# Designing a minibinder for a DUF1987 domain-containing protein

The target is a DUF1987 domain-containing protein from a Bacteroidota bacterium.

Target sequence: MENLIIASTLKSPGVNFNTNGDLLISGKSIPEDSNNYYKPLFVWLEEFRKTSPPAVNLTLKLEYMNTSSVRIILKFLQNLVAMSKENVKLKITWVYDFDDDDICEQGEIIQESIKYPIEMVEHRA

Starting binder: MRRRRRRRERRIAFLLEIILFLYDEAEENGDDDEDVDAIERMIEAAKGEGSEDALKLLRRFLKRRR

Computed backbone of the complex, before any changes:
Amino acid sequence: MENLIIASTLKSPGVNFNTNGDLLISGKSIPEDSNNYYKPLFVWLEEFRKTSPPAVNLTLKLEYMNTSSVRIILKFLQNLVAMSKENVKLKITWVYDFDDDDICEQGEIIQESIKYPIEMVEHRA
Amino acid sequence: MRRRRRRRERRIAFLLEIILFLYDEAEENGDDDEDVDAIERMIEAAKGEGSEDALKLLRRFLKRRR
Repeated sequence: MENLIIASTLKSPGVNFNTNGDLLISGKSIPEDSNNYYKPLFVWLEEFRKTSPPAVNLTLKLEYMNTSSVRIILKFLQNLVAMSKENVKLKITWVYDFDDDDICEQGEIIQESIKYPIEMVEHRA
Repeated sequence: MRRRRRRRERRIAFLLEIILFLYDEAEENGDDDEDVDAIERMIEAAKGEGSEDALKLLRRFLKRRR
């Protein structure tokens, strides 16, 4: 299987999923059809899960999420948490700008909702 | 003030999506009536009482679930 690389746009995040287990989603998520945009990410993750990776390190650096993106991200994280029960070492990192209390709070609530630790990382300019 | 109102509206929208995610999860798992009632209260709070009340109910609900 190959890496998944999607360039960011003004309305959709960048994606860099590496077969070594390093996964990054970054930017603004305001796609007009969120299910269609994120579908390749779910397809890639299922194929990756079947390779029995030893570890997955997901970093989320999202400047904004529209409402449909929130639910889809939650489902994606839920799938990762399920993988962690299959001897996959999972780390999830939520990056937020130091002055963006709203994004920080979103990460905290998402962590509580998926019942899996998320490392909250402050980005300083 | 416009920044505070816009921020509150976005926070409410975010909380509603979390609540709806939990609702779908509860329906899928066949959770009991207490969980459904708690979710309905969270929805009502988010729509009528404000984001702080909705968040308080959400965190209580999440602490109760394992």

All structures and binding outcomes here are predicted by computer rather than measured.

## Step 1

Problem: Binder E17 touches target T67, V70 and R71, forming a salt bridge with R71. What does E17T do?

Solution: The predicted effect is neutral, so the starting design remains the running best. T17 still reaches V70 and R71 but cannot pair charges, suggesting that this salt bridge is dispensable.

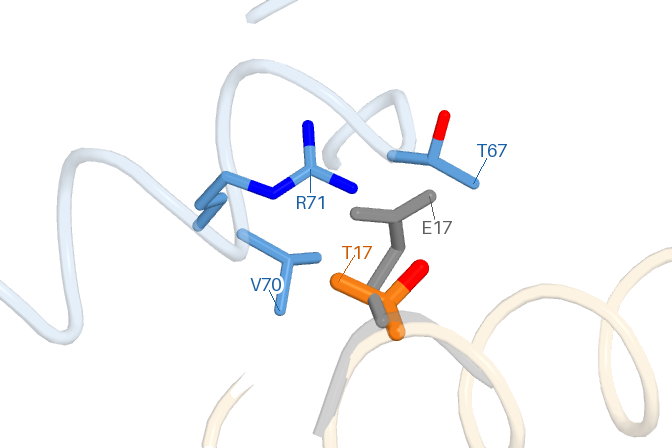
E17T beside target T67, V70 and R71, with the old side chain gray, the new one orange and target residues blue. Each close-up shows one of several predicted models, with close polar atoms joined by dashes; the description keeps to bonds found in a majority of the models.

## Step 2

Problem: Binder R11 pairs with target E105, while binder E34 and R41 have no lasting target contacts. How do R11L, E34D and R41N fare together?

Solution: They are expected to hurt and are dropped. None of the new residues holds the target. Losing the E105 salt bridge is a plausible cause, though no change is isolated.

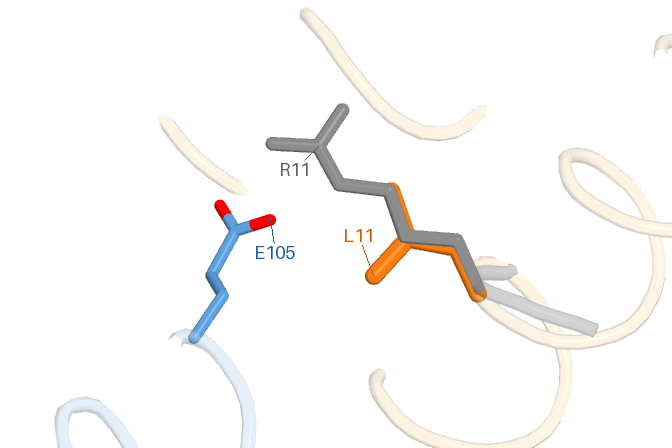
R11L with target E105.

## Step 3

Problem: Binder E25 hydrogen-bonds to target Q78. What follows from E25W?

Solution: Little difference is predicted, and E25 stays. The bulky tryptophan only grazes Q78, so the lost hydrogen bond probably contributes little.

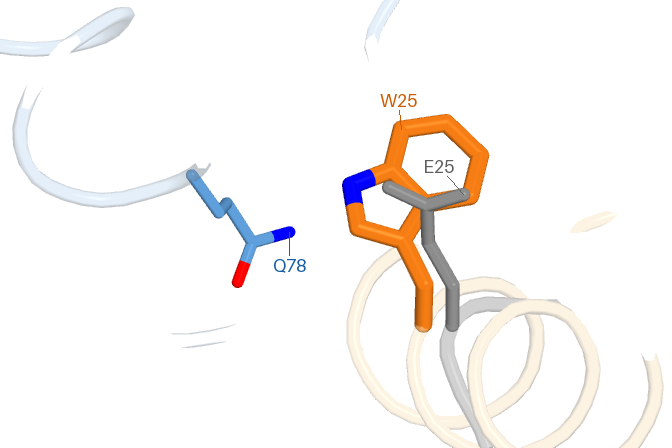
E25W with target Q78.

## Step 4

Problem: Binder F14 nestles among target V70, Q106, I109 and I110. Binder L15 brushes target I109, and binder R65 lies near the like-charged target K115. What about F14Y, L15M and R65A?

Solution: The predicted effect is strongly negative, and all are discarded. The binder cannot be placed reliably. Tyrosine's hydroxyl may suit this largely hydrophobic patch poorly, but the other changes could share the blame.

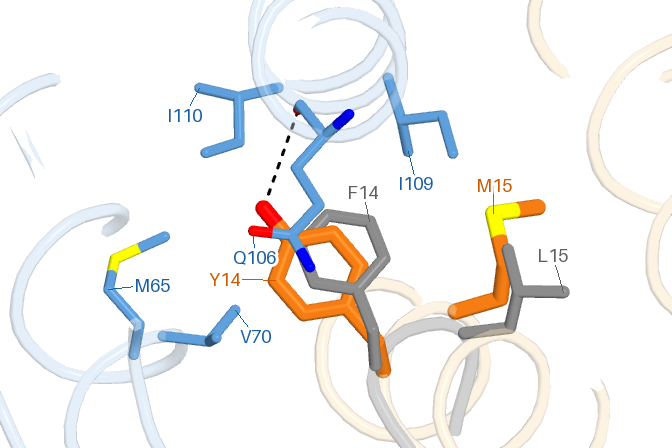
F14Y and L15M with target M65, V70, Q106, I109 and I110.

## Step 5

Problem: D37, I43 and A45, in the binder's second helix, do not engage the target. What happens with D37E, I43V and A45R?

Solution: The trio is expected to help and becomes the running best. The binder settles into a different position, with R45 and R41 both forming salt bridges to target E112. E37 and V43 make no lasting contacts. The new charge pairs may explain the gain, although the changes share the credit.

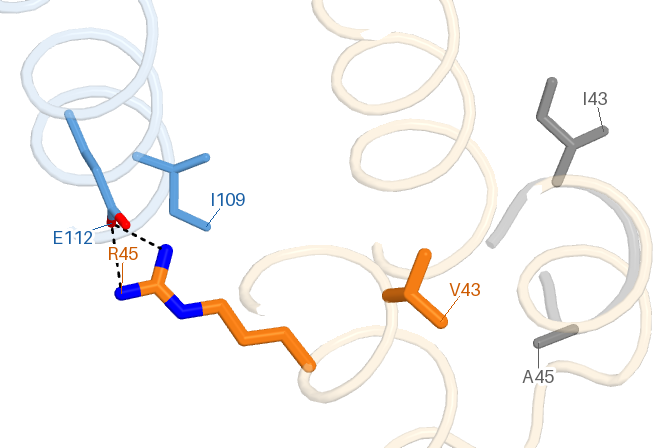
A45R and I43V with target I109 and E112, the old binder overlaid on the new pose.

## Step 6

Problem: Binder R6 has no regular partner on the target. Does R6G matter?

Solution: The prediction hardly moves, so R6 is retained. Glycine makes no contact either, and this position seems to lie outside the interface.

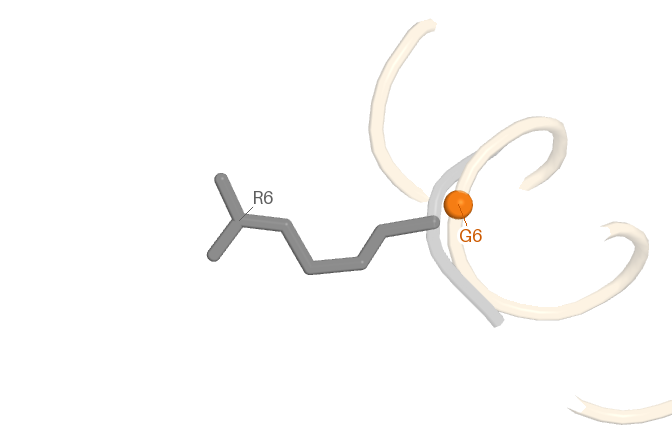
R6G, with no target residue close enough to draw.

## Step 7

Problem: Binder E34 now rests against target K115 in a salt bridge. What does E34D do?

Solution: Its predicted effect is neutral, and the running best stands. The shorter aspartate hardly reaches K115, suggesting that this pairing adds little.

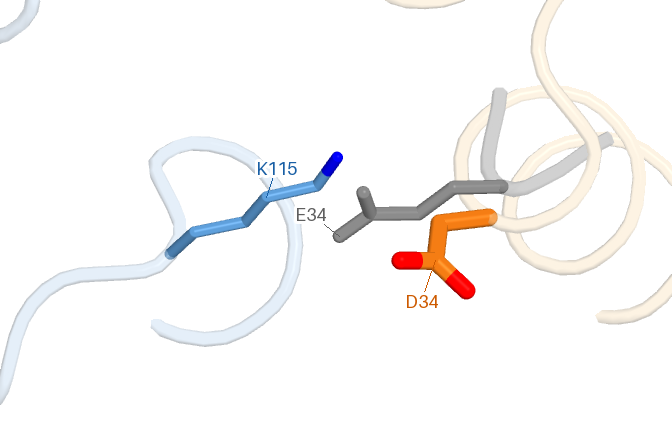
E34D with target K115.

## Step 8

Problem: Binder F21 contacts target L74, Q78 and S113. How does F21I fare?

Solution: The predicted effect is positive, giving a new running best. I21 lies against target V70, R71 and L74, while binder R7 trades its salt bridge with target D102 for one with D101. A compact, branched hydrophobic side chain may fit this target helix better than a ring.

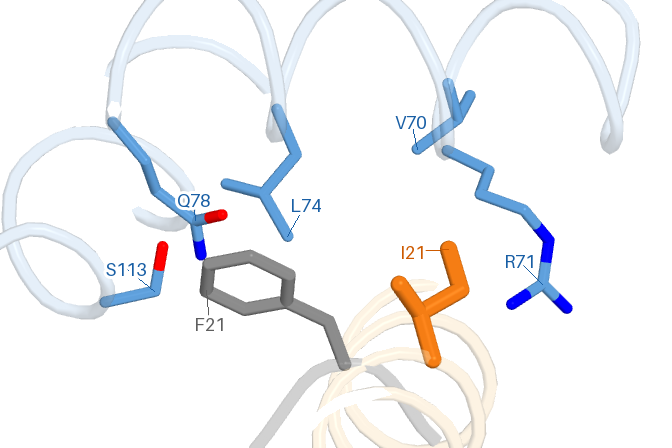
F21I with target V70, R71, L74, Q78 and S113.

## Step 9

Problem: Binder V36 makes no consistent target contact. What comes of V36K?

Solution: It is expected to hurt badly and is rejected. K36 also stays off the target, so its own contacts offer no explanation. Elsewhere, binder E34 loses a salt bridge with target K85, which hints at an indirect disturbance of the second helix.

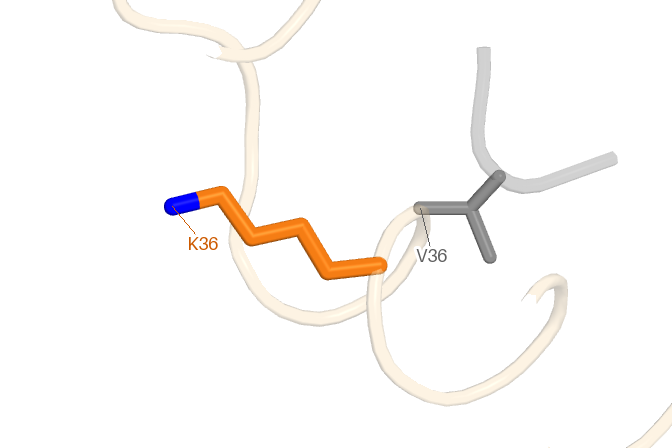
V36K, the old binder overlaid on the new pose.

## Step 10

Problem: Binder L15 touches target I109, and binder E17 hydrogen-bonds to target T67. Binder R41 hydrogen-bonds to the backbone of target E112 and S113 and lies against K115. What do L15I, E17A and R41N do together?

Solution: The predicted effect is sharply negative, and the set is dropped. The binder moves, I15 and N41 lose touch with the target, and A17 meets T67 without a hydrogen bond. Asparagine may be too short to replace R41, but the causes cannot be separated.

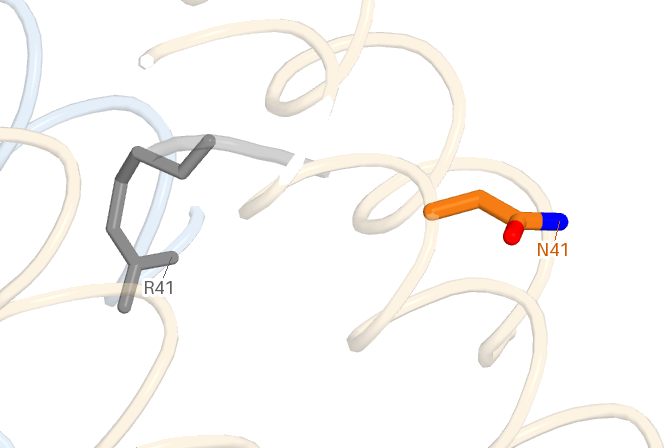
R41N, the old binder overlaid on the new pose.

## Step 11

Problem: In the running best, binder E34 pairs with target K85. What does E34D do in this setting?

Solution: Here it is expected to hurt, so E34 stays. D34 loses K85 and only skims target K115. Glutamate's extra length apparently matters with K85 as its partner, whereas the same change was neutral in step 7.

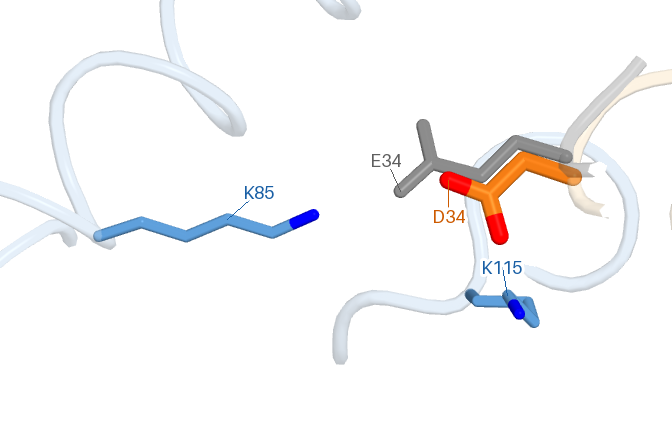
E34D with target K85 and K115.

## Step 12

Problem: Binder A38 lightly touches target S113. What about A38G?

Solution: A large negative effect is predicted, and A38 is kept. G38 loses that touch, and binder R7 loses its salt bridge with target E105. So faint a contact at position 38 hardly explains the drop, but glycine may loosen the helix.

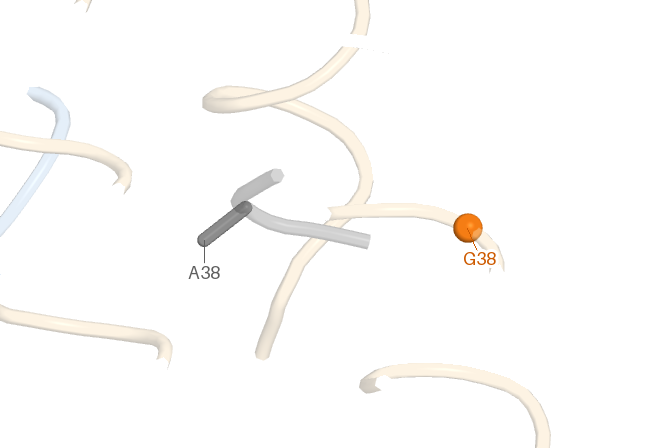
A38G, the old binder overlaid on the new pose.

## Step 13

Problem: Binder I18 sits loosely among target V70, L74, I109, I110 and S113. How does I18V fare?

Solution: The predicted effect is negative, leaving the running best unchanged. V18 settles against I109 alone. With one carbon fewer, it probably fills this mostly hydrophobic space less well.

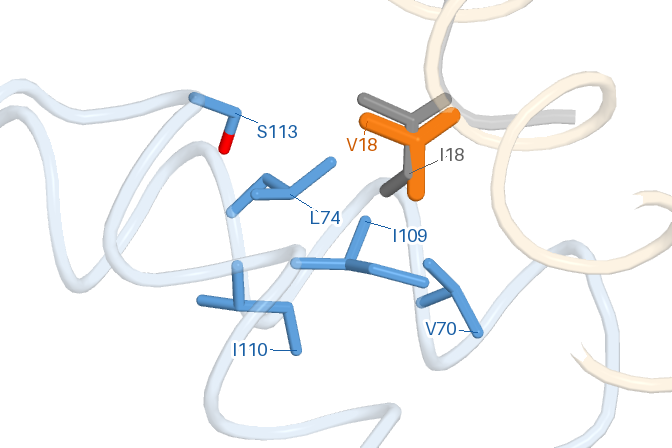
I18V with target V70, L74, I109, I110 and S113.

## Step 14

Problem: Binder L15 leans on target I109. What does L15I do by itself?

Solution: It is expected to help and joins the running best. I15 still touches I109 and no new contacts appear, so the reason is unclear. The result does suggest that the loss in step 10 involved the accompanying changes.

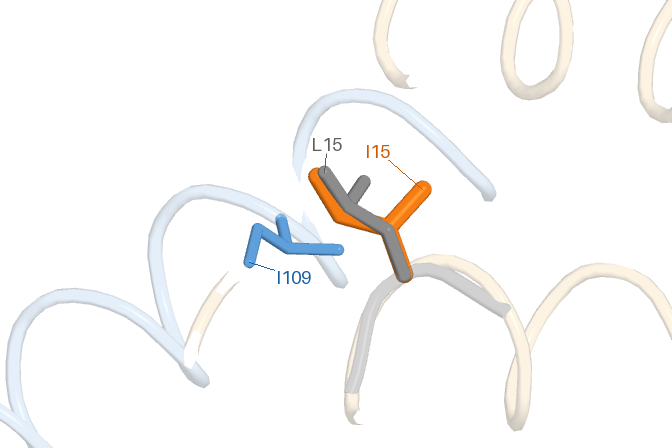
L15I with target I109.

## Step 15

Problem: Binder R45 lies along target E112 and forms a salt bridge with it. What follows from R45D?

Solution: This change is expected to hurt greatly and is discarded. D45 makes no lasting contact, and binder R41 loses its hydrogen bonds to the target backbone. Aspartate probably repels E112, pushing the second helix away.

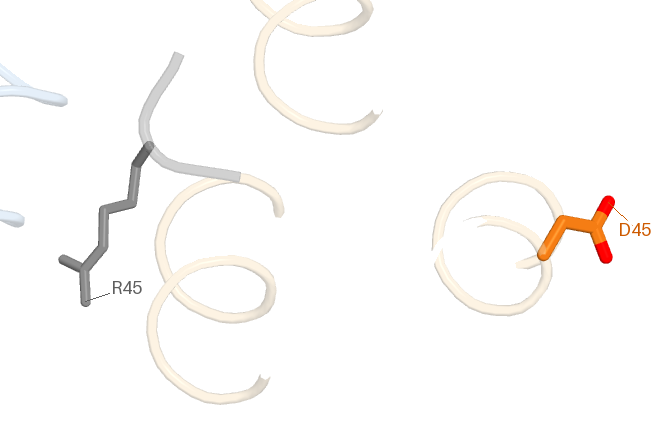
R45D, the old binder overlaid on the new pose.

## Step 16

Problem: Binder M42 presses against target E112 and S113. What happens with M42V?

Solution: The predicted effect is strongly negative, so M42 remains. V42 falls out of contact, the binder repositions, and its R7 loses salt bridges with target D101 and E105. Valine likely lacks methionine's reach and suits a helix less well.

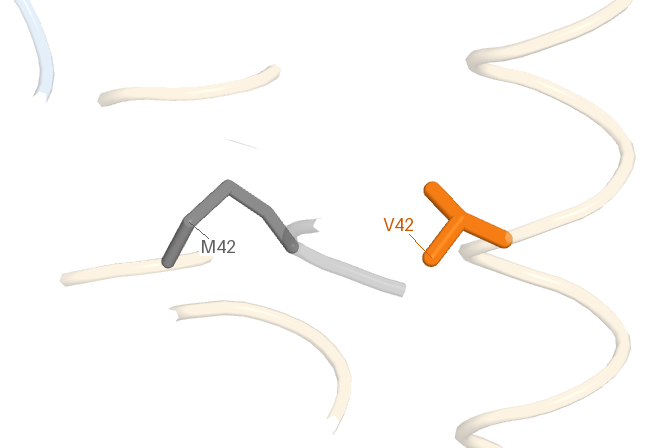
M42V, the old binder overlaid on the new pose.

## Step 17

Problem: Binder E25 still hydrogen-bonds to target Q78. Does E25Q make a difference?

Solution: The expected effect is negligible, and E25 is retained. Glutamine keeps the hydrogen bond, so the negative charge seems unnecessary.

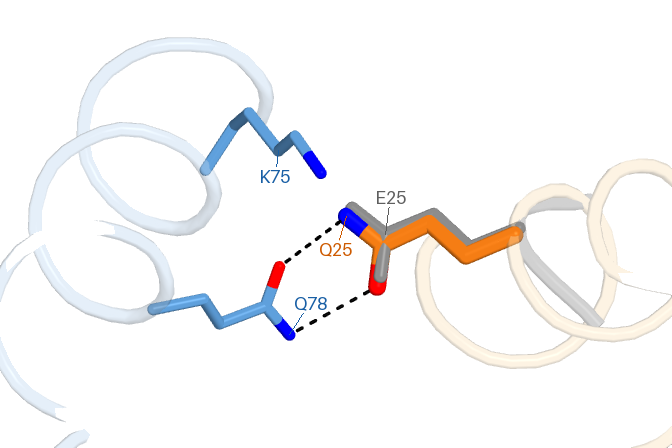
E25Q with target K75 and Q78.

## Step 18

Problem: Binder F14 still sits among target V70, Q106, I109 and I110. What does F14H do?

Solution: It is expected to hurt severely and is rejected. No dependable placement of the binder emerges. As with the tyrosine in step 4, a more polar ring seems ill suited to this hydrophobic patch.

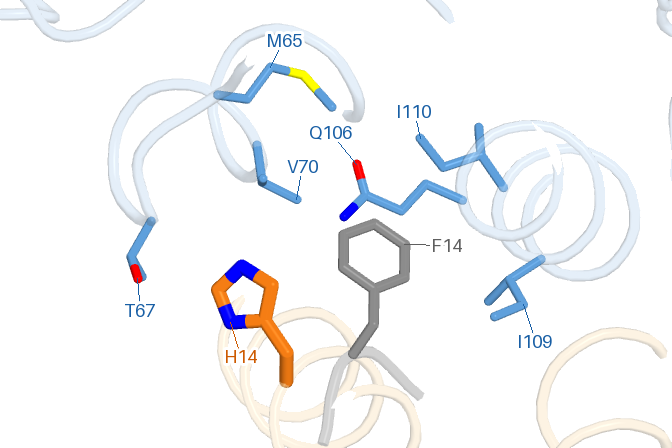
F14H overlaid on the earlier pose, with target M65, T67, V70, Q106, I109 and I110.

## What this target wants

The best design overall comes from step 14 and carries L15I, F21I, D37E, I43V and A45R. It is predicted to bind far better than the start, with a confidently modelled interface.

Final binder: MRRRRRRRERRIAFILEIILILYDEAEENGDDDEDVEAIERMVERAKGEGSEDALKLLRRFLKRRR

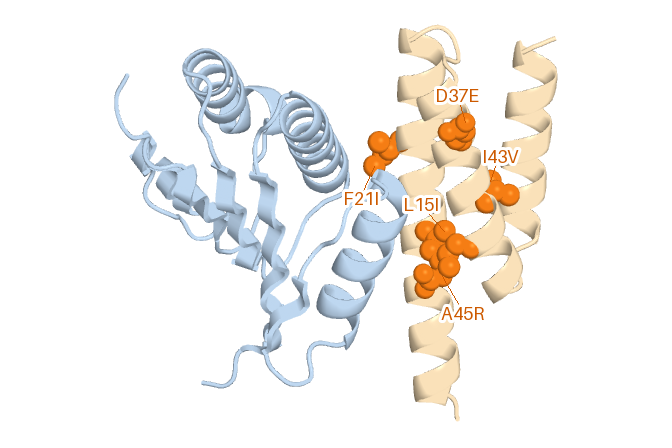
The final complex, with the target pale blue, the binder pale orange and side chains that differ from the start as orange spheres.

The predictions favor a hydrophobic face on the binder's first helix, set against target V70, L74, I109 and I110. Phenylalanine suits binder position 14, and isoleucine suits 15, 18 and 21. Binder R7, R10 and R11 complement the target's acidic D101, D102 and E105, though their individual worth is untested.

On the second helix, the predictions favor long side chains: binder R45 for target E112, binder M42 against target E112 and S113, and binder E34 for target K85. Binder R41 bonds to the target backbone, but is never changed alone. Binder positions 6 and 25 appear tolerant, as does 17 in the starting design.

The predictions argue against a polar ring at binder position 14, an acid at 45, and shorter side chains at 18, 42 or, in the later pose, 34. They also disfavor lysine at 36 and glycine at 38, where the original residues seem to matter despite little or no contact with the target.